Scientist: The target is a telomere-capping CST complex subunit from Chloropicon roscoffensis: MSIKHGEPRSVREVVCARSEDEVAQVGTRACALGDSVRIVGRLKTVLSVESVVLEDEGSEVEVDVSLSNPCRFKQGRQYQFIGELEDRRNSLGGGGAADATPILVARIARDVTGLDMALYRAGLKAQERCLREIEERSSGGR

The starting minibinder is: DEIEEEFEIAAEEFEEEGDQKAFEKFVKLFEKAAKKNKGKKKAKKLLKLFRKLFNEVTNPLFQ

Structure prediction before any mutation:
Amino acid sequence: MSIKHGEPRSVREVVCARSEDEVAQVGTRACALGDSVRIVGRLKTVLSVESVVLEDEGSEVEVDVSLSNPCRFKQGRQYQFIGELEDRRNSLGGGGAADATPILVARIARDVTGLDMALYRAGLKAQERCLREIEERSSGGR
Amino acid sequence: DEIEEEFEIAAEEFEEEGDQKAFEKFVKLFEKAAKKNKGKKKAKKLLKLFRKLFNEVTNPLFQ
């Protein structure tokens, strides 16, 4: 059995995560709830000892850090989180406009302050393009 | 082919140097090699090497 190491994704992709049914209908590499991902961004807020908010390019995602090694998270520093996307639901059946909200349940947290985000994002795009081309060749039968 | 070899050399340089210049070269050569490679096996091999080292850019020991 292979251990999932997390697909590199942007914060924007993660906050737009969809159910597996929706991803199958769109036929893209959109994030699905349940996916193992790794993301990088700036830590915007420490919500509690178990929860932080990571930000990149104006998108924000809540990260559950309760399963990670004890780590002092510092607001304003850059972090990488690796874990699984989950649907955070209110058992009360909701009362606001927001439906399911993706959160990342982190298994690994790393301080990566000093990383050049523009180059990191370029690497993400290069990987995505390569993966998409491989998938098109497989699905197209050519 | 020659571009695949250049990418592999750039990957080794990135692993050894770990700086922004080496990283930029590594990314750019990956893009060129992936675009020129029509075979799925070779594209997957290139992607595997790229992912291995790209994921190391965030390793504190790499800094």

Where do they meet?

Colleague: The binder's second and third helices lie along the target's helical stretch from Leu119 to Ser138, and also reach target Glu7, Arg38, Gln80 and Val112. Every structure and binding effect here is computed, not measured.

Scientist: N37E/K38Q: keep or toss, binding-wise?

Colleague: Toss; predicted binding worsens. In the binder's loop, Glu37 takes over Lys38's backbone hydrogen bond to target Arg137, leaving Gln38 without a steady partner. Farther off, binder Val57 and Thr58 lose hydrophobic contacts, which may explain the decline.

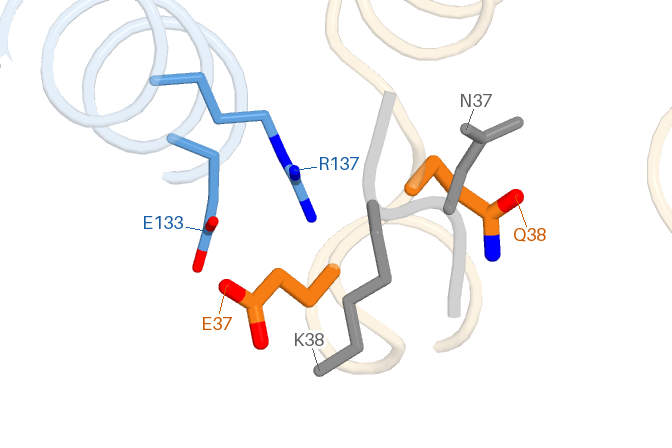
N37E/K38Q near target Glu133 and Arg137, with the old binder overlaid on the new pose, old side chains gray, new ones orange and target residues blue. Dashes in these pictures mark polar contacts in a single prediction; only those that persist from model to model count as bonds in the text.

Scientist: Should I expect K38P/F54M to boost binding?

Colleague: No, expect a steep decline. Binder Phe54 ordinarily covers target Tyr120, Gly123 and Leu124, and this variant cannot be placed reliably. Flexible methionine may replace that flat ring poorly, or proline may distort the loop.

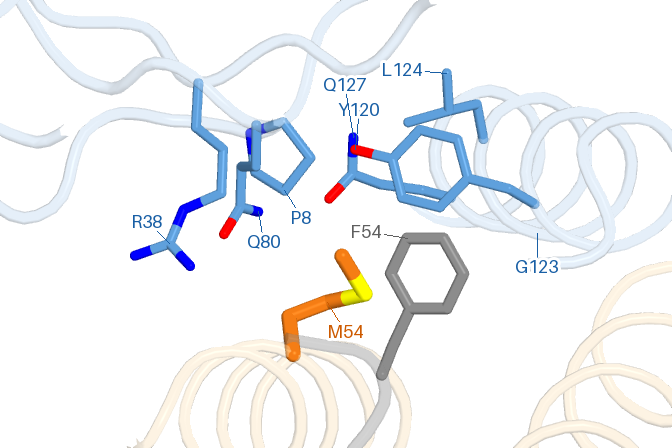
F54M with target Tyr120, Gly123 and Leu124.

Scientist: Does L47I/F50L improve affinity?

Colleague: No, predicted affinity drops sharply, and the binding position becomes uncertain. On the third helix, binder Leu47 meets target Gln127, Cys130 and Leu131, while Phe50 covers Gly123 and Gln127. Both replacements are hydrophobic, so shape probably matters too.

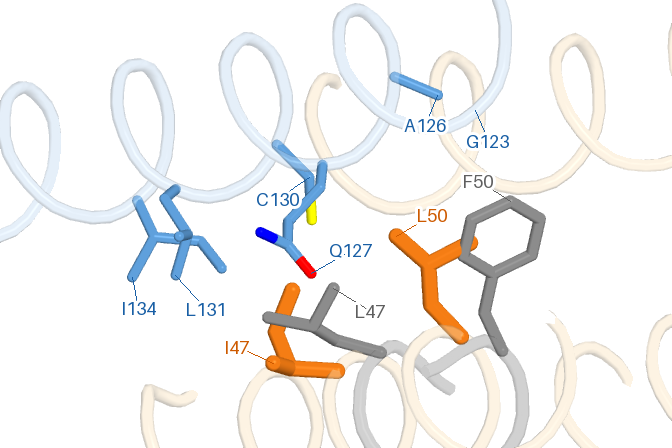
L47I/F50L with target Gly123, Gln127, Cys130 and Leu131.

Scientist: F50W/V57P: keep or toss?

Colleague: Either; predicted binding is about the same, so the working design stays. Binder Trp50 retains phenylalanine's contacts and adds a hydrogen bond to target Gln127. Pro57 gives up valine's hold on target Leu115 and Tyr120, and the binder shifts. Gains and losses may cancel.

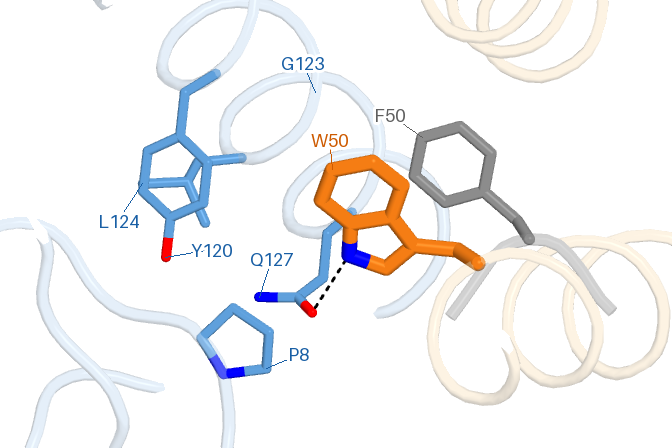
F50W with target Gly123 and Gln127.

Scientist: Should I expect a boost from F50L/V57I?

Colleague: No, expect a large decline, with no dependable bound structure. Both variants containing binder Leu50 fare badly, though neither isolates it. Glycine has no side chain, so target Gly123 plausibly leaves room that a large ring fills better.

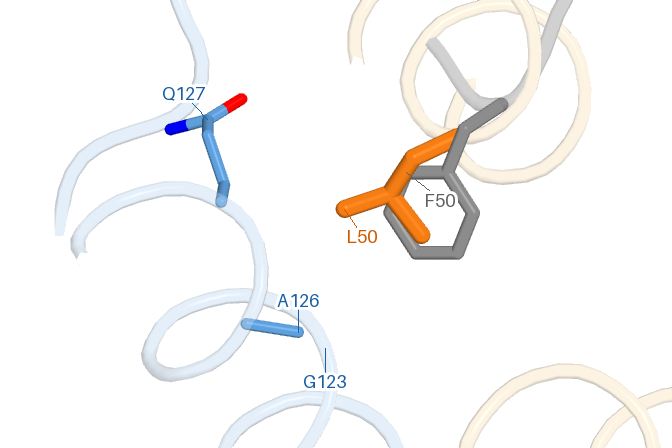
F50L with target Gly123, Ala126 and Gln127.

Scientist: Could you tell me whether R51K/N59Y improves affinity?

Colleague: Yes, predicted affinity improves, and this becomes the working design. Binder Lys51 keeps arginine's salt bridge to target Glu7, losing its contacts with Gln127 but also its proximity to positively charged Arg29. Binder Tyr59 reaches target Leu115 and Tyr120, where asparagine had no lasting contact. Less repulsion or more hydrophobic burial could be responsible.

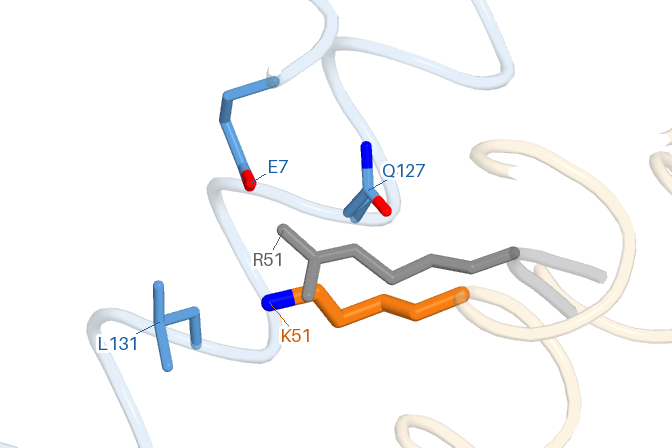
R51K with target Glu7, Gln127 and Leu131.

Scientist: A43Y/P60Q: keep or toss?

Colleague: Toss; predicted binding is far worse, and the model finds no trustworthy placement. Binder Ala43 only grazes target Cys130 and Ile134, but tyrosine may be too bulky there. Pro60 has no steady target contact to lose.

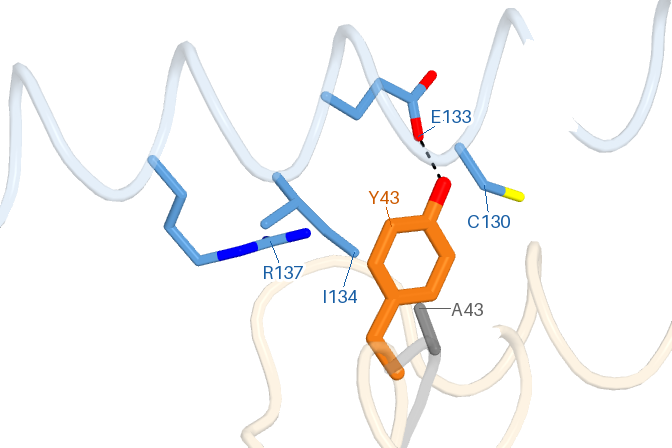
A43Y with target Cys130 and Ile134.

Scientist: Should I expect A34S/P60W to boost binding?

Colleague: Yes, a large boost is predicted, and both swaps join the working design. On the second helix, Ser34 rests against target Cys130, which alanine only brushed. Trp60, like proline, makes no steady target contact. Elsewhere, binder Glu56 gains a salt bridge to target Arg38, and binder Lys40 and Thr58 gain hydrogen bonds to target Ser138 and Arg110. The benefit may be indirect, and neither swap can be credited alone.

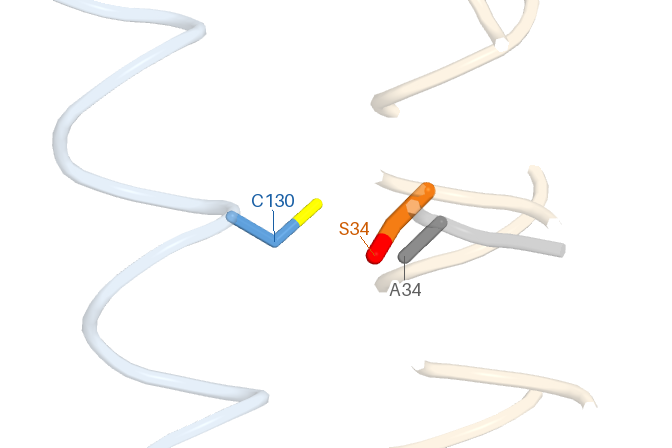
A34S with target Cys130.

Scientist: Does T58P/F62Y improve affinity?

Colleague: No, modelled affinity drops. Binder Pro58 still touches target Gln80 and Val112 but loses threonine's hydrogen bonds to Gln80 and Arg110, as it lacks both a hydroxyl and a backbone NH. In the binder's tail, Tyr62 bonds to the backbone of target Val112 and Thr113, but surrenders phenylalanine's contacts with Arg110 and Leu115. The trade appears unfavorable.

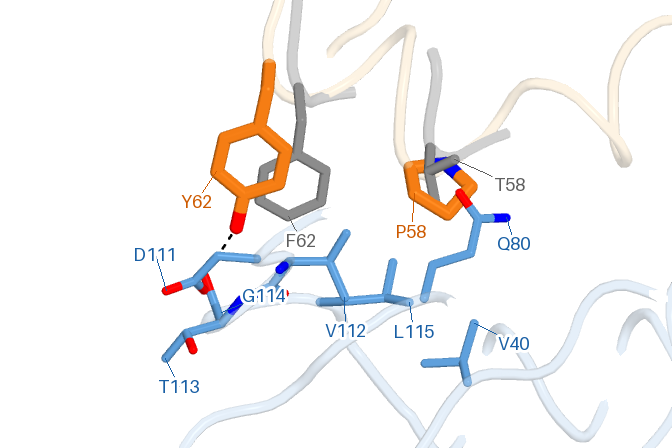
T58P/F62Y with target Gln80, Val112, Thr113 and Leu115.

Scientist: K35Y/F50H: keep or toss?

Colleague: Toss; computed binding worsens greatly. Binder Tyr35 removes lysine's positive charge from beside target Arg129 but finds no partner. His50 still meets target Gly123 and Gln127 and adds a hydrogen bond to the latter, while binder Glu56 loses its salt bridge. A smaller, more polar ring may suit this patch poorly.

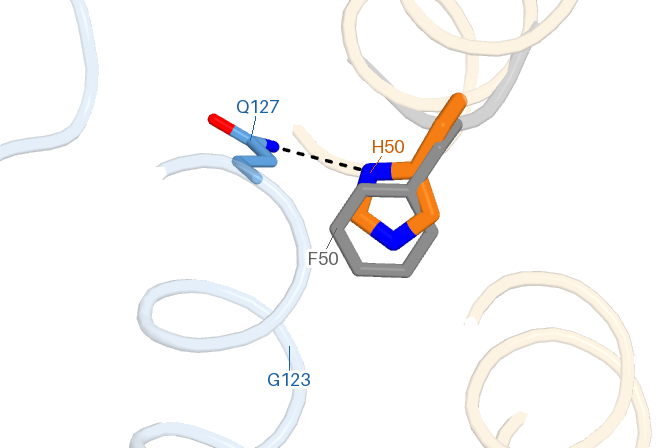
F50H with target Gly123 and Gln127.

Scientist: Is K35E/L61Y likely to boost binding?

Colleague: No, expect a decline. Binder Glu35 turns repulsion from target Arg129 into a salt bridge, but sits near negatively charged Glu133. Binder Tyr61 contacts target Leu115 more fully than leucine does. However, binder Lys40's hydrogen bond and Glu56's salt bridge disappear, perhaps outweighing those gains.

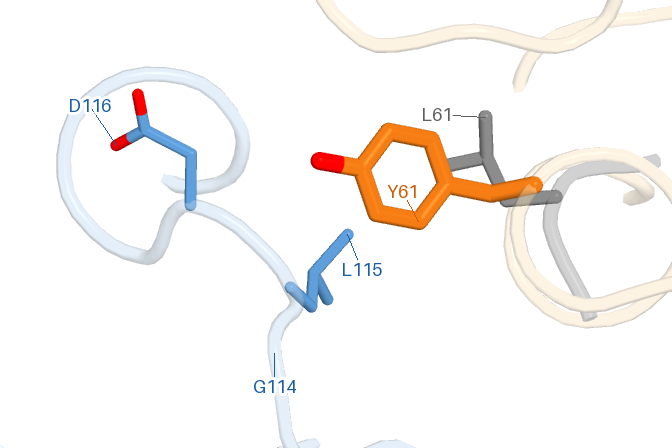
L61Y with target Gly114, Leu115 and Asp116.

Scientist: Can you tell me whether F50Q/T58N improves affinity?

Colleague: No, predicted affinity plunges, leaving no reliable pose to inspect. Glutamine removes the binder's ring over target Gly123, and asparagine may not reproduce threonine's fit among target Gln80, Arg110 and Val112. Either could be costly.

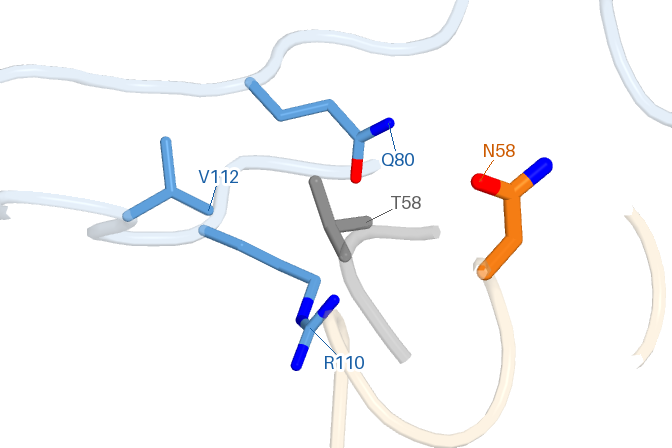
T58N overlaid on the earlier design's pose, with target Gln80, Arg110 and Val112.

Scientist: F23I/T58L: keep or toss?

Colleague: Toss; predicted binding is much weaker and the placement unresolved. Isoleucine replaces the second-helix ring lying against target Leu119 and Tyr120, while leucine removes binder Thr58's hydrogen-bonding hydroxyl. Their effects cannot be separated.

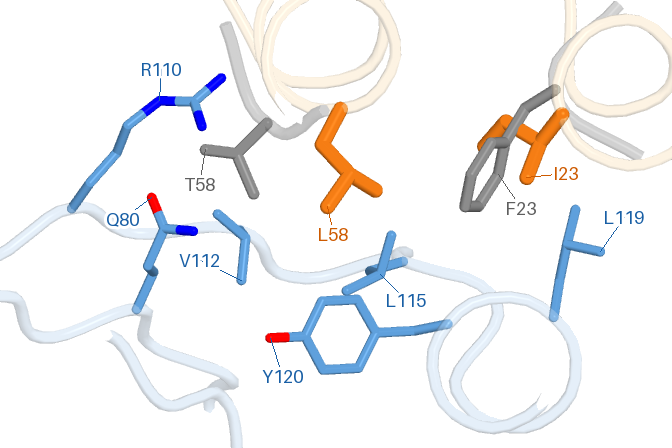
F23I/T58L with target Gln80, Arg110, Leu119 and Tyr120.

Scientist: Should I expect Q20E/F30L to boost binding?

Colleague: No, expect a severe decline, again without a credible pose. Binder Gln20 only skims target Asp116 and Leu119, but glutamate could repel that aspartate. Leucine may also cover target Ala126 and Cys130 less well than binder Phe30.

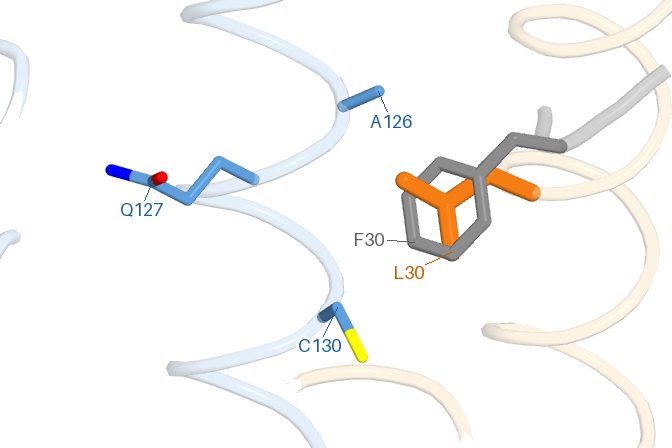
F30L with target Ala126, Gln127 and Cys130.

Scientist: Does K35E/A43D improve affinity?

Colleague: No, predicted affinity falls a long way. Here binder Glu35 has no steady partner. Asp43 keeps alanine's contact with target Ile134 and forms a salt bridge to Arg137, but a charge against isoleucine may be costly. Binder Lys40 and Glu56 again lose their polar links.

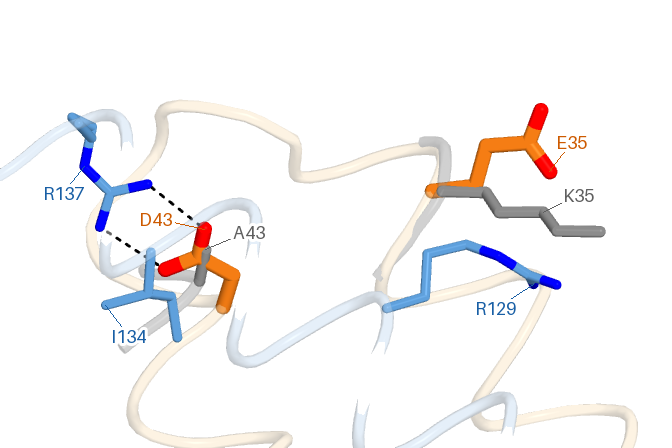
K35E/A43D with target Arg129, Ile134 and Arg137.

Scientist: Q20E/L47Y: keep or toss?

Colleague: Toss; modelled binding worsens greatly. Binder Glu20 stays peripheral, like glutamine. Tyr47 keeps leucine's contacts and extends to target Ile134, but binder Ala43 loses that residue, and the Lys40 and Glu56 links break. The larger ring may crowd its neighbors.

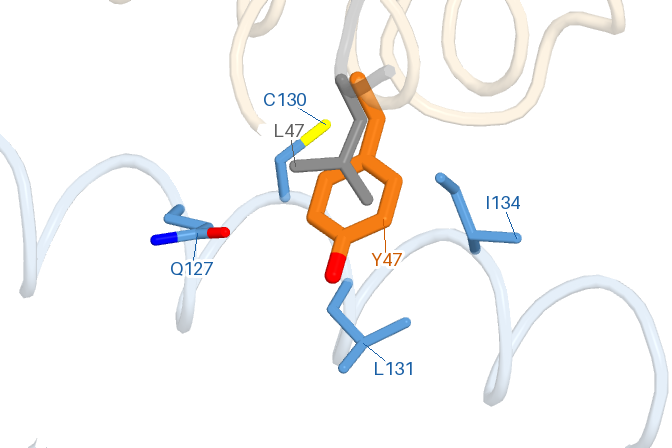
L47Y with target Gln127, Cys130, Leu131 and Ile134.

Scientist: Which design comes out best overall?

Colleague: The one carrying A34S/R51K/N59Y/P60W, predicted to bind far better than the start, with a confidently modelled interface: DEIEEEFEIAAEEFEEEGDQKAFEKFVKLFEKASKKNKGKKKAKKLLKLFKKLFNEVTYWLFQ

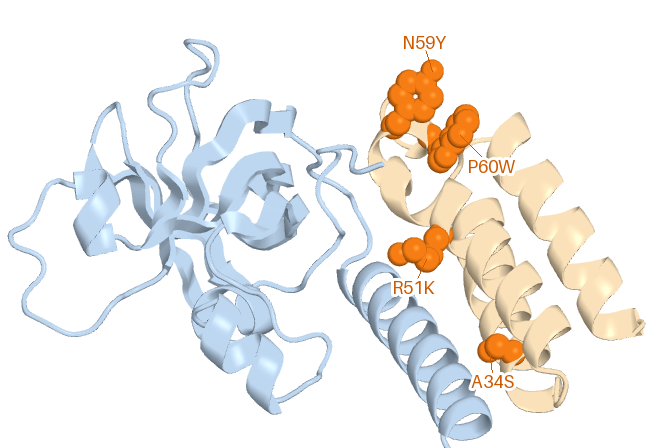
The final complex, with the target pale blue, the binder pale orange and side chains that differ from the start as orange spheres.

Scientist: What does this target want from a binder?

Colleague: The predictions favor hydrophobic coverage of its helix from Leu119 to Ile134: phenylalanines at binder positions 23, 30, 50 and 54, leucine at 47, and small, uncharged residues at 34 and 43. Tryptophan appears tolerated at 50.

Around that core, they favor binder Lys51 pairing with target Glu7, Glu56 with Arg38, and Lys40 with Ser138. Binder Thr58 supplies hydrogen bonds to target Gln80 and Arg110, and Phe62 covers target Val112 and Leu115. Tyr59 and Trp60 belong to the favored pairs, though neither steadily contacts the target in the final model.

Since every swap comes paired, the warnings are inferences: avoid shrinking the core rings or making them polar, adding bulk at 43 or 47, putting a charge at 43, or replacing Thr58. A new salt bridge or hydrogen bond does not ensure better predicted binding, especially when existing ones are lost.